User: A lysine stands at the edge of a largely hydrophobic sheet on my target, the steroid delta-isomerase from a Polaromonas species. What does a minibinder need to cover that surface?

Target sequence: MPTFTSSEVVVQRQLDAYNAKNLNAWLATYADNAKQFELGGALLAQGHEAIRARTAPRFAEPNLQAILLKRVVMGNVVVDHEDVIRTFPEGPGRVELVCVYVVEEGKIQSASFSIGPQVLTPPG

Starting binder, 89 residues: HKKEKKIKELEKIIEELDEIIKELIKEVLKLVKIRQEIEKNAPPDDPKAKKILEEIKEGIDKLFKIIVGIFRIIAELDEEIEELEKELQ

Predicted structure:
């Protein structure tokens, strides 16, 4: 028996699609006019076209993986603490991420991100 | 016995930290709403609005640093629980 709330189900589907690099399935979890923000409030993208354009380059990275460390659910708000494996222009590494998702009508209406500093994998 | 009691103590601490994160997120969301109302209603380039918006941004940034710190503490406690669970096997 699943223990996820409806908001958590949507956010988990988003994470699974991200890690499968399935851009269409990932984008389908966002509402048509959804917004992405930096946690300080700066608008990063609005609507499927902009959200797709912002994320598509990430899916080209060879080792992309978002590792969920902890999830806190508050009704229709889901907060994910993640460690994301990235390939930066400077080389492979990781970034710590906190994501705040607001889910309504079975879709992510807004996603706010706090993006920590990149930590490059030492050469070796 | 002693390790099982310690695990339960750590799990209780994590539950309390989860609740603190929830309260801090509520405060962040309140500040976001106030920011949105000011941005909607204030004239462009209003110096009083700009000052209030900067104070709100600083408040959100401070709350967020605390939230991230708590998440890192939880990660450390989860590691300690995993080590104790290995020792019980």
């Amino acid at each position: 028996m699943p223990t996820f709330t409806s908001s958590e189900v949507v956010v988990q589907r988003q994470l699974d699609a991200y890690n499968a690099k399935n851009l269409n399935a990932w984008l389908a979890t966002y509402a048509d006019n959804a917004k992405q923000f930096e946690l300080g409030g700066a608008l990063l993208a609005q609507g499927h076209e902009a959200i797709r354009a912002r994320t598509a380059p990430r899916f080209a990275e060879p080792n992309l993986q978002a590792i969920l460390l902890k999830r806190v659910v508050m009704g229709n708000v889901v907060v994910d603490h993640e460690d994301v494996i990235r390939t930066f222009p400077e080389g492979p590494g990781r970034v710590e991420l906190v994501c705040v998702y607001v889910v309504e009508e079975g879709k992510i209406q807004s996603a706010s991100f706090s993006i920590g500093p990149q930590v490059l994998t030492p050469p070796g | 016995h002693k390790k099982e009691k310690k695990i339960k103590e750590l799990e209780k601490i994590i539950e309390e930290l989860d609740e603190i994160i929830k309260e801090l997120i509520k405060e962040v969301l309140k500040l976001v709403k106030i920011r949105q109302e000011i941005e909607k209603n204030a004239p462009p380039d209003d110096p009083k609005a700009k000052k209030i918006l900067e104070e709100i941004k600083e408040g959100i940034d401070k709350l967020f640093k605390i939230i991230v710190g708590i998440f890192r503490i939880i990660a450390e406690l989860d590691e300690e629980i995993e080590e104790l669970e290995k020792e019980l096997q």

Reply: The starting design lays two helices across the sheet and a neighbouring loop, pairing its Asp18 with that lysine, target Lys70. All structures and outcomes here are computed predictions, unconfirmed by experiment. Each round makes replacements in the parent sequence, meaning the best binder so far, and is compared with it.

User: What does I25V/R35Q/F71N do? Binder Ile25 touches target Met74 and Val79, Arg35 meets the target's Gly40 and Gly41, and Phe71 sits among target Lys70, Val72, Val79, His81 and Val98.

Reply: Predicted affinity is far lower, so the parent sequence stays. The model cannot place this variant reliably. Losing an aromatic ring from a hydrophobic patch is a plausible cause, though the replacements cannot be separated.

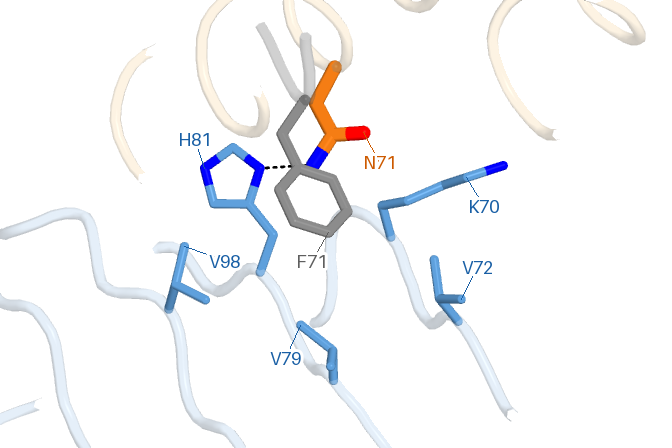
F71N beside target Lys70, Val72, Val79, His81 and Val98, with the old side chain gray, the new one orange and target residues blue. These views use one predicted model apiece and draw its polar contacts as dashes; a bond that most other predictions lack is treated as absent in the text.

User: And F64M? Phe64, on the binder's second helix, rests against target Leu39, Val98 and Ser114.

Reply: This variant is more likely to bind, by the model, and becomes the parent sequence. Met64 keeps the same partners, while binder Ile21 loses touch with target Val72. The contacts don't explain the gain, but a flexible side chain may fit between loop and sheet more easily than a rigid ring.

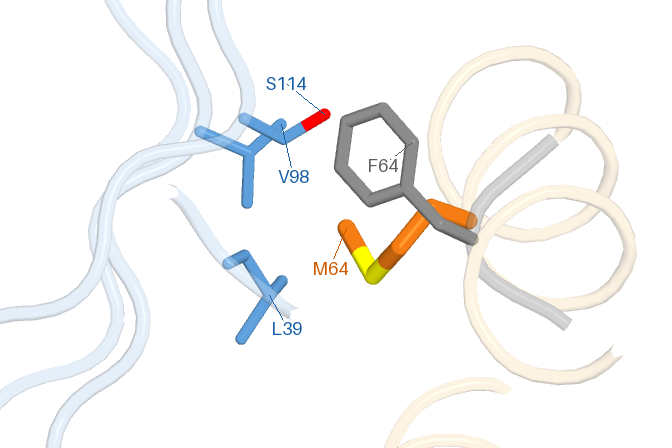
F64M with target Leu39, Val98 and Ser114.

User: What about D18E/V32Q/R35Q on the first helix? Asp18 pairs with target Lys70, Val32 grazes target Leu39, and Arg35 lies against target Gly40 and Gly41.

Reply: Predicted affinity is higher, and all three are carried forward. Glu18 keeps the salt bridge and reaches target Val72, Gln32 hydrogen-bonds to target Ser112, and Gln35 to the target's Gly40 backbone. Binder Gln36 also meets target Phe37, and binder Asp78 pairs with Lys70. Better polar contacts around the hydrophobic centre probably help, though no single replacement can take the credit.

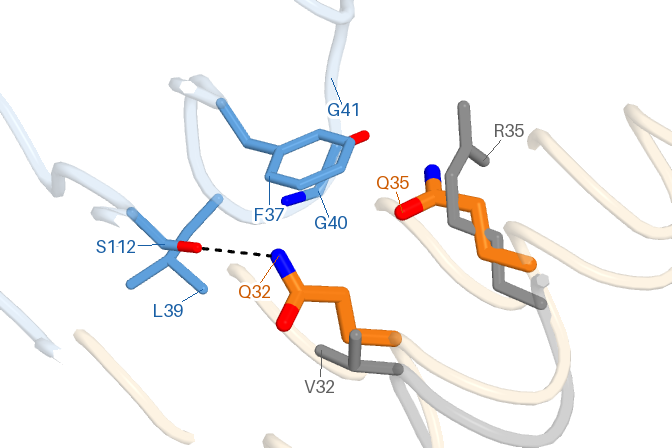
R35Q and V32Q with target Phe37, Leu39, Gly40, Gly41 and Ser112.

User: How does D78S fare, given Asp78's salt bridge to target Lys70?

Reply: Predicted affinity is about the same, and the parent sequence stays. Ser78 has no stable partner, while binder Glu18 settles against Lys70. The Asp78 bridge seems dispensable, perhaps because Glu18 already balances that charge.

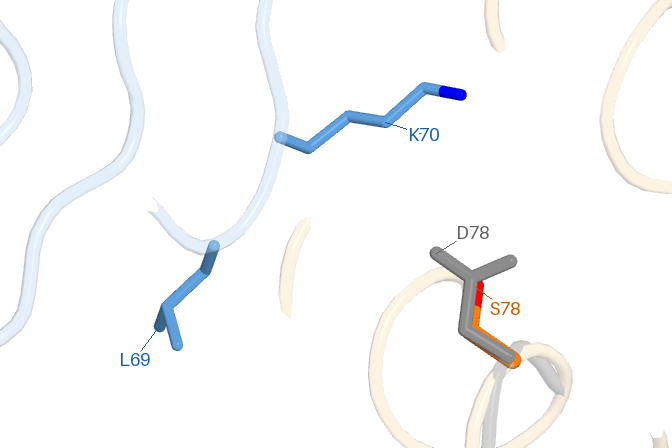
D78S with target Leu69 and Lys70.

User: What of M64F/F71Y/D78E? Met64 touches target Leu39, Val98 and Ser114, Phe71 covers the patch around target Val79, and Asp78 pairs with target Lys70.

Reply: By the model, it is far less likely to bind, and it is dropped. Phe64 trades target Val98 for Val100, Tyr71 keeps its neighbours and hydrogen-bonds to the Val79 backbone, and Glu78 keeps the bridge. Binder Gln36 loses target Phe37. Undoing F64M probably costs something, and burying a hydroxyl may cost more than its hydrogen bond repays.

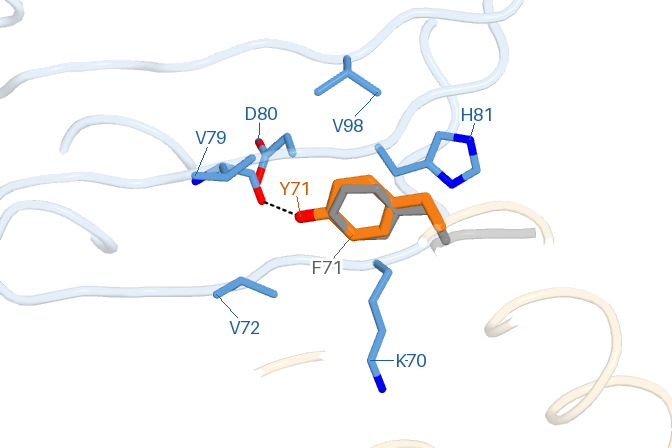
F71Y with target Lys70, Val72, Val79, His81 and Val98.

User: And I14V/Q36E/R72T? Ile14 brushes target Lys70, Gln36 leans on target Phe37, and Arg72 forms a salt bridge with target Glu96.

Reply: Predicted affinity is lower, so none is kept. Val14 remains marginal, Glu36 only skims Phe37, and Thr72 hardly reaches target His81 and Glu96. The lost salt bridge, the looser contact with Phe37, or both could be responsible.

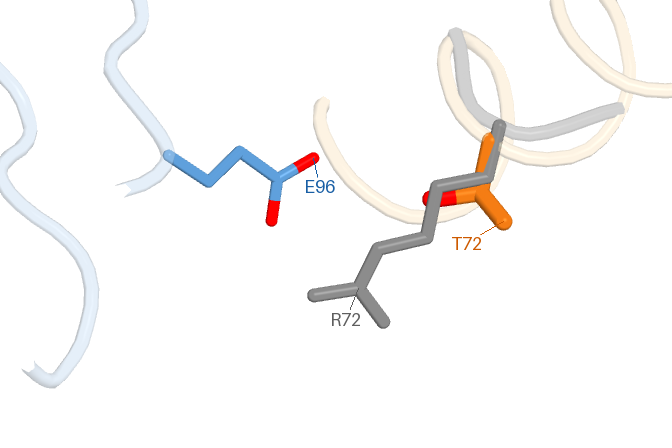
R72T with target Glu96.

User: What happens with K22W/Q32I/F71Y? Lys22 lies across target Val72 and Met74, Gln32 bonds to target Ser112, and Phe71 sits by target Val79 and His81.

Reply: Binding is far less likely, by the model, and the parent sequence stands. No dependable pose emerges. Isoleucine cannot make glutamine's side-chain hydrogen bond, and tryptophan adds considerable bulk. Tyr71 again accompanies a large drop, which is suggestive but does not isolate it.

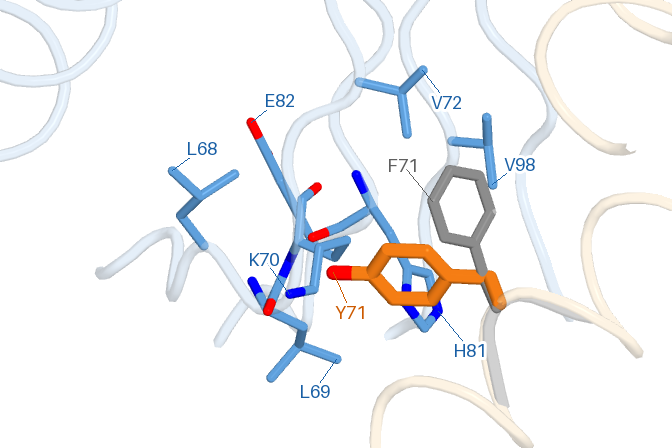
F71Y, laid onto the parent's pose, with target Lys70, Val72, His81 and Val98.

User: What about V68H? Binder Val68 only just reaches target Glu96 and Val98.

Reply: There is little change in predicted affinity, and Val68 stays. His68 contacts target Glu96, Val98 and Ser114, hydrogen-bonding to Glu96 and Ser114, while binder Arg72 rests on target Glu96 and Pro117. The new bonds may merely repay the cost of stripping water from these polar groups.

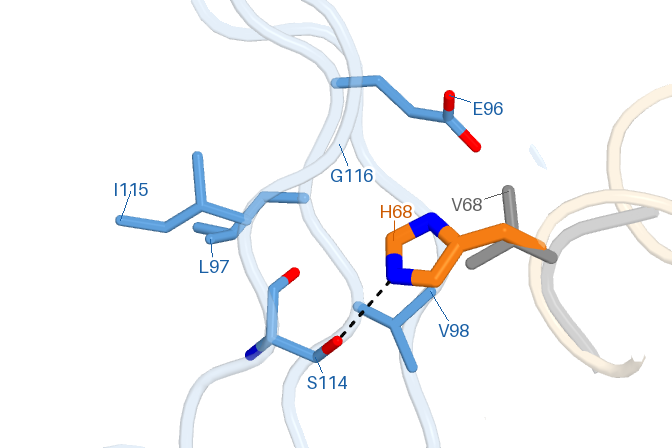
V68H with target Glu96, Val98 and Ser114.

User: And L29Y/Q35S/M64H? Leu29 touches target Val77, Gln35 bonds to target Gly40, and Met64 lies among target Leu39, Val98 and Ser114.

Reply: This round gives lower predicted affinity and is set aside. Tyr29 shifts to target Val100, Ser35 loses the loop, and His64 hydrogen-bonds to Ser114 and the Leu39 backbone but leaves Val98. Binder Ile25 and Gln32 change partners too, giving up target Val79 and Ser112 respectively. The first helix may sit less well in this arrangement.

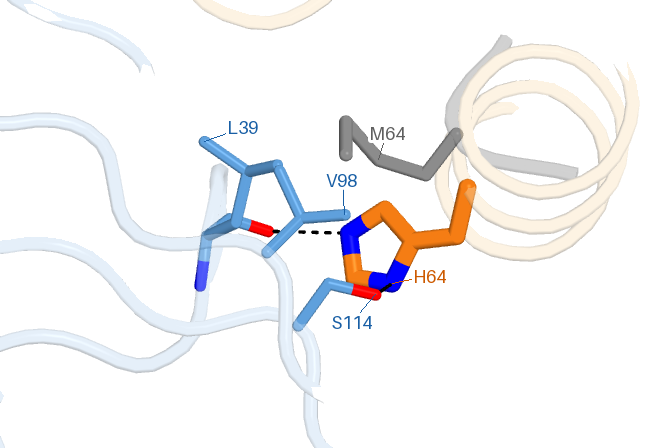
M64H with target Leu39, Val98 and Ser114.

User: What does A75H do? Ala75, on the binder's second helix, has no consistent target contact.

Reply: The variant is about as likely to bind, by the model, and isn't adopted. His75 merely grazes target Leu69, probably too lightly to matter.

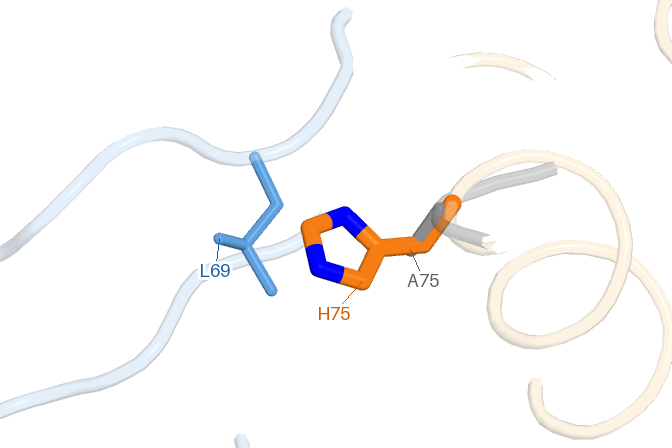
A75H with target Leu69.

User: And K2M? Lys2, at the start of the binder's first helix, has no regular partner on the target.

Reply: Predicted affinity is essentially unchanged, so Lys2 remains. Met2 finds no partner either, as expected this far from the interface.

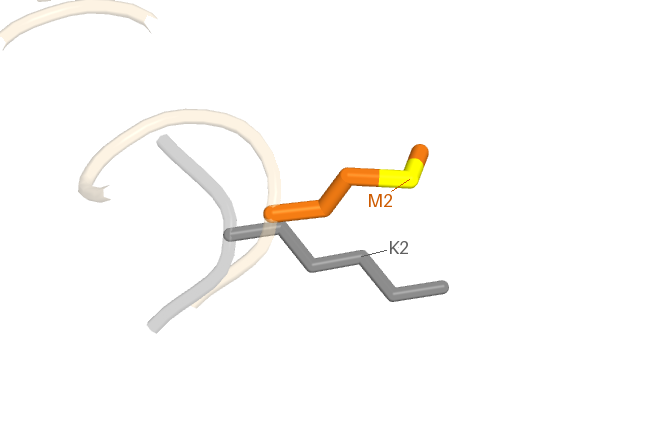
K2M, with no target residue near enough to draw.

User: How about K26V? Binder Lys26 rests on target Met74.

Reply: Predicted affinity holds roughly level, and the parent sequence is retained. The shorter Val26 scarcely reaches Met74, suggesting that this contact contributes little while binder Lys22 and Ile25 also cover the methionine.

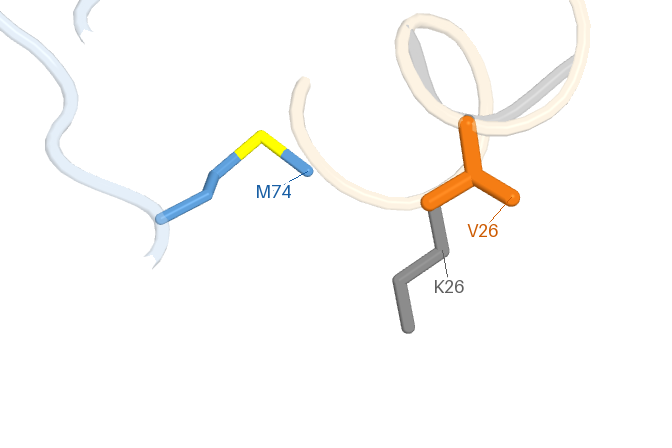
K26V with target Met74.

User: What of K57M? Binder Lys57 lies against Gly40 in the target's loop.

Reply: By the model, binding is about equally likely, so Lys57 stays. Met57 touches target Gly40 and Gly41, and binder Gln35 moves its hydrogen bond from the backbone of the first glycine to that of the second. That looks like an even exchange.

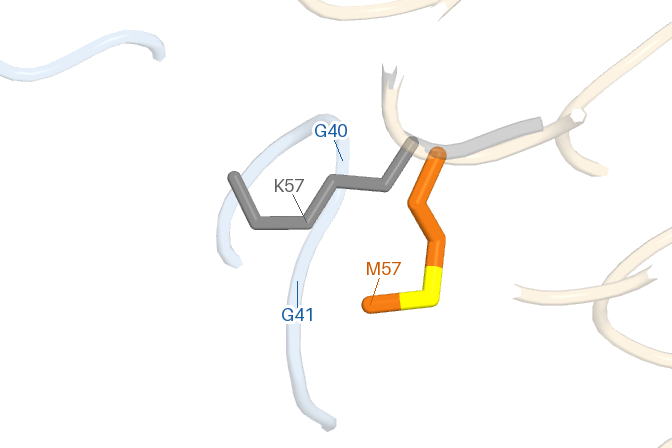
K57M with target Gly40 and Gly41.

User: And K22N/V68E/F71V? Lys22 covers target Val72 and Met74, Val68 skims target Glu96 and Val98, and Phe71 spans the target's sheet from Lys70 to Val98.

Reply: Predicted affinity is much lower, and the variant is discarded. Its placement is too uncertain to read contacts from. Valine probably cannot fill the ring's space, and Glu68 could be repelled by target Glu96, but neither effect is isolated.

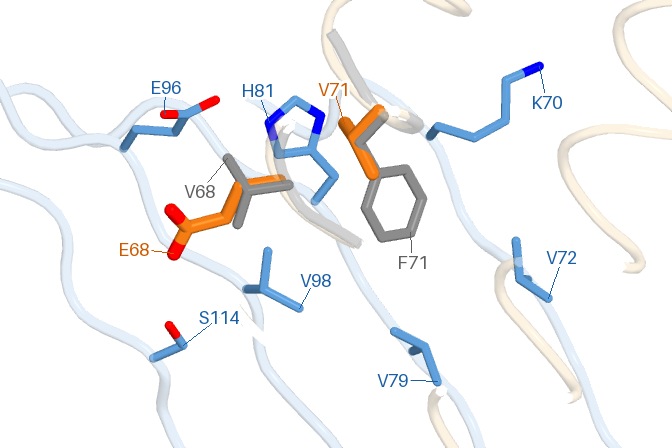
F71V and V68E, laid onto the parent's pose, with target Lys70, Val79, His81, Glu96 and Val98.

User: What about K22R/I25Y/Q35H? Lys22 touches target Val72 and Met74, Ile25 sits on target Met74 and Val79, and Gln35 bonds to target Gly40.

Reply: The model makes this one far less likely to bind, so it isn't kept. Arg22 adds a hydrogen bond to the target's Val73 backbone, Tyr25 leaves Val79 for target Val77 and Val100, and His35 has no lasting contact. Binder Leu29, Gln32 and Gln36 lose their partners. The bulky tyrosine may push that stretch of helix out of position.

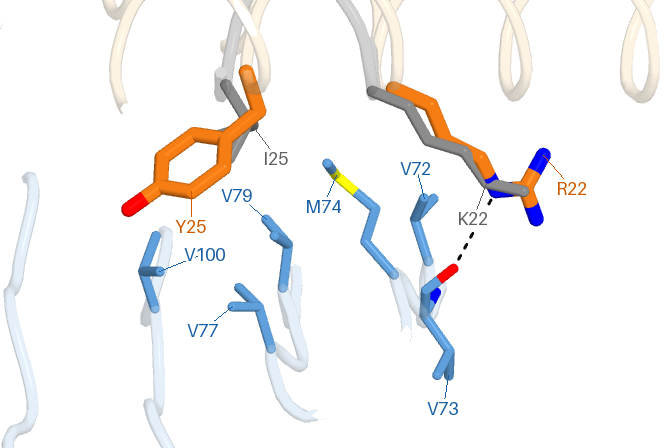
I25Y and K22R with target Val72, Val73, Met74, Val77, Val79 and Val100.

User: How does Q35Y/K57N/M64Y fare? Gln35 and Lys57 both meet target Gly40, and Met64 touches target Leu39, Val98 and Ser114.

Reply: It has lower predicted affinity, leaving the parent sequence in place. Tyr35 rests on target Gly41 without the backbone hydrogen bond, Asn57 only brushes the loop, and Tyr64 swaps target Val98 for Val100. A looser hold on the loop and a ring at position 64 may both contribute.

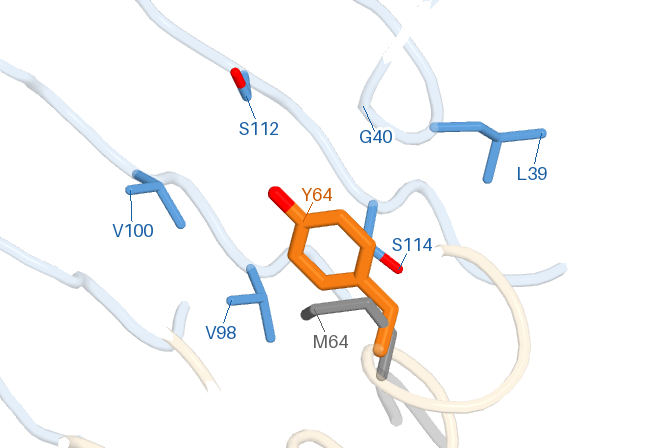
M64Y with target Leu39, Val98, Val100 and Ser114.

User: And K22F/F71W/I74L? Lys22 contacts target Val72 and Met74, Phe71 occupies its patch on the sheet, and Ile74 leans on target Lys70.

Reply: Predicted affinity is far lower, and nothing carries forward. Phe22 keeps only Met74, Trp71 loses target Val72 and His81, and Leu74 hardly meets Lys70. Binder Glu18 leaves Val72, and binder Asp78 loses its salt bridge. Tryptophan may be too large to sit as phenylalanine does, though the other replacements could share the blame.

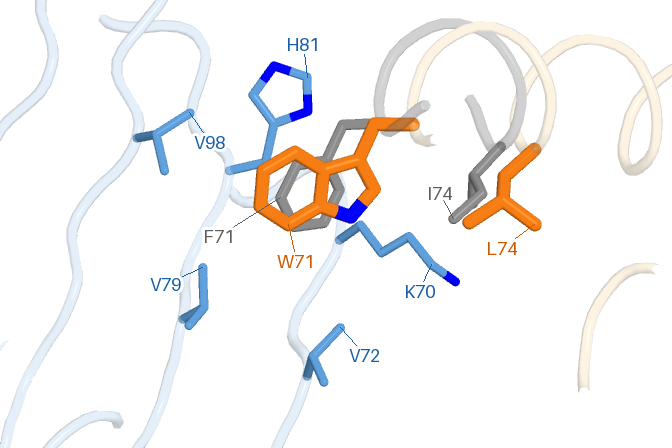
F71W and I74L with target Lys70, Val72, Val79, His81 and Val98.

User: What does Q32V/E39K/M64F do? Gln32 bonds to target Ser112, binder Glu39 has no stable partner, and Met64 touches target Leu39, Val98 and Ser114.

Reply: The result is less likely to bind, by the model, and the parent sequence stays. Val32 loses contact, Lys39 grazes target Gly41, and Phe64 again trades target Val98 for Val100. Binder Gln36 and Ile60 lose target Phe37 and Leu39 respectively. Reversing two earlier replacements plausibly gives back part of their benefit.

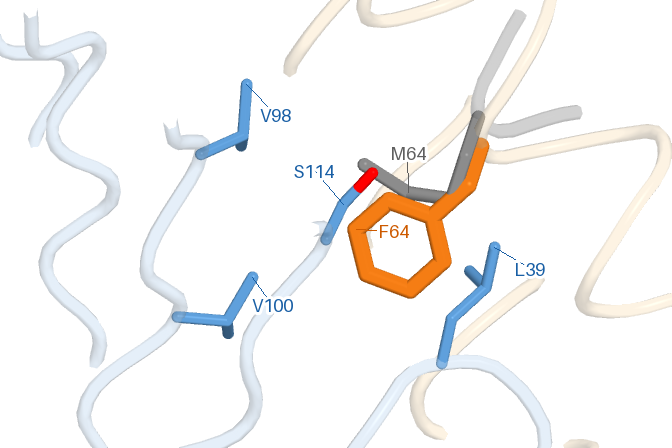
M64F with target Leu39, Val98, Val100 and Ser114.

User: Which design is best overall?

Reply: The one carrying D18E/V32Q/R35Q/F64M, which has a confidently modelled interface and far higher predicted affinity than the start.

Its sequence: HKKEKKIKELEKIIEELEEIIKELIKEVLKLQKIQQEIEKNAPPDDPKAKKILEEIKEGIDKLMKIIVGIFRIIAELDEEIEELEKELQ

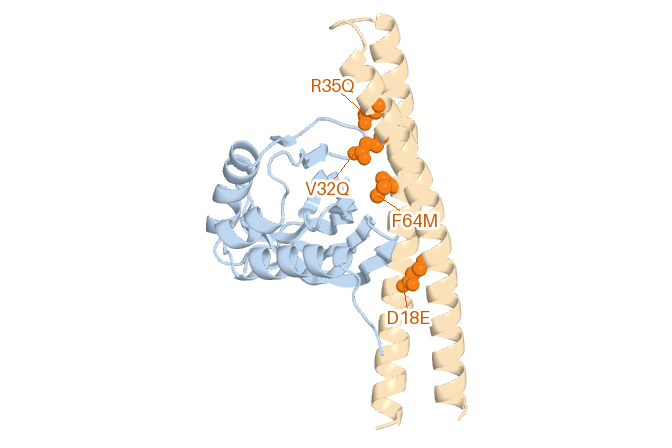
The whole final complex, with the target pale blue, the binder pale orange and side chains that differ from the start as orange spheres.

User: What does this target want from a binder?

Reply: The predictions favor a closely fitted hydrophobic centre: binder Phe71 on the target's Val72, Val79, His81 and Val98, binder Ile25 and Leu29 over target Met74, Val79 and Val77, and a flexible Met64 between target Leu39 and Val98. Methionine over phenylalanine at 64 is the only gain traced to a single replacement.

Around that centre, they favor polar side chains with enough reach: binder Glu18 for target Lys70, Arg72 for target Glu96, and glutamines at 32, 35 and 36 for the target's Ser112, Gly40 backbone and Phe37. The single replacements at binder positions 2, 26, 57, 68, 75 and 78 make little difference.

They argue against rings at binder positions 25 and 64, and against replacing Phe71. Every variant lacking that phenylalanine has far lower predicted affinity, although each carries other replacements too, as does the one with Tyr25. Extra hydrogen bonds alone do not ensure a predicted gain, so they are best sought where they leave the hydrophobic fit intact.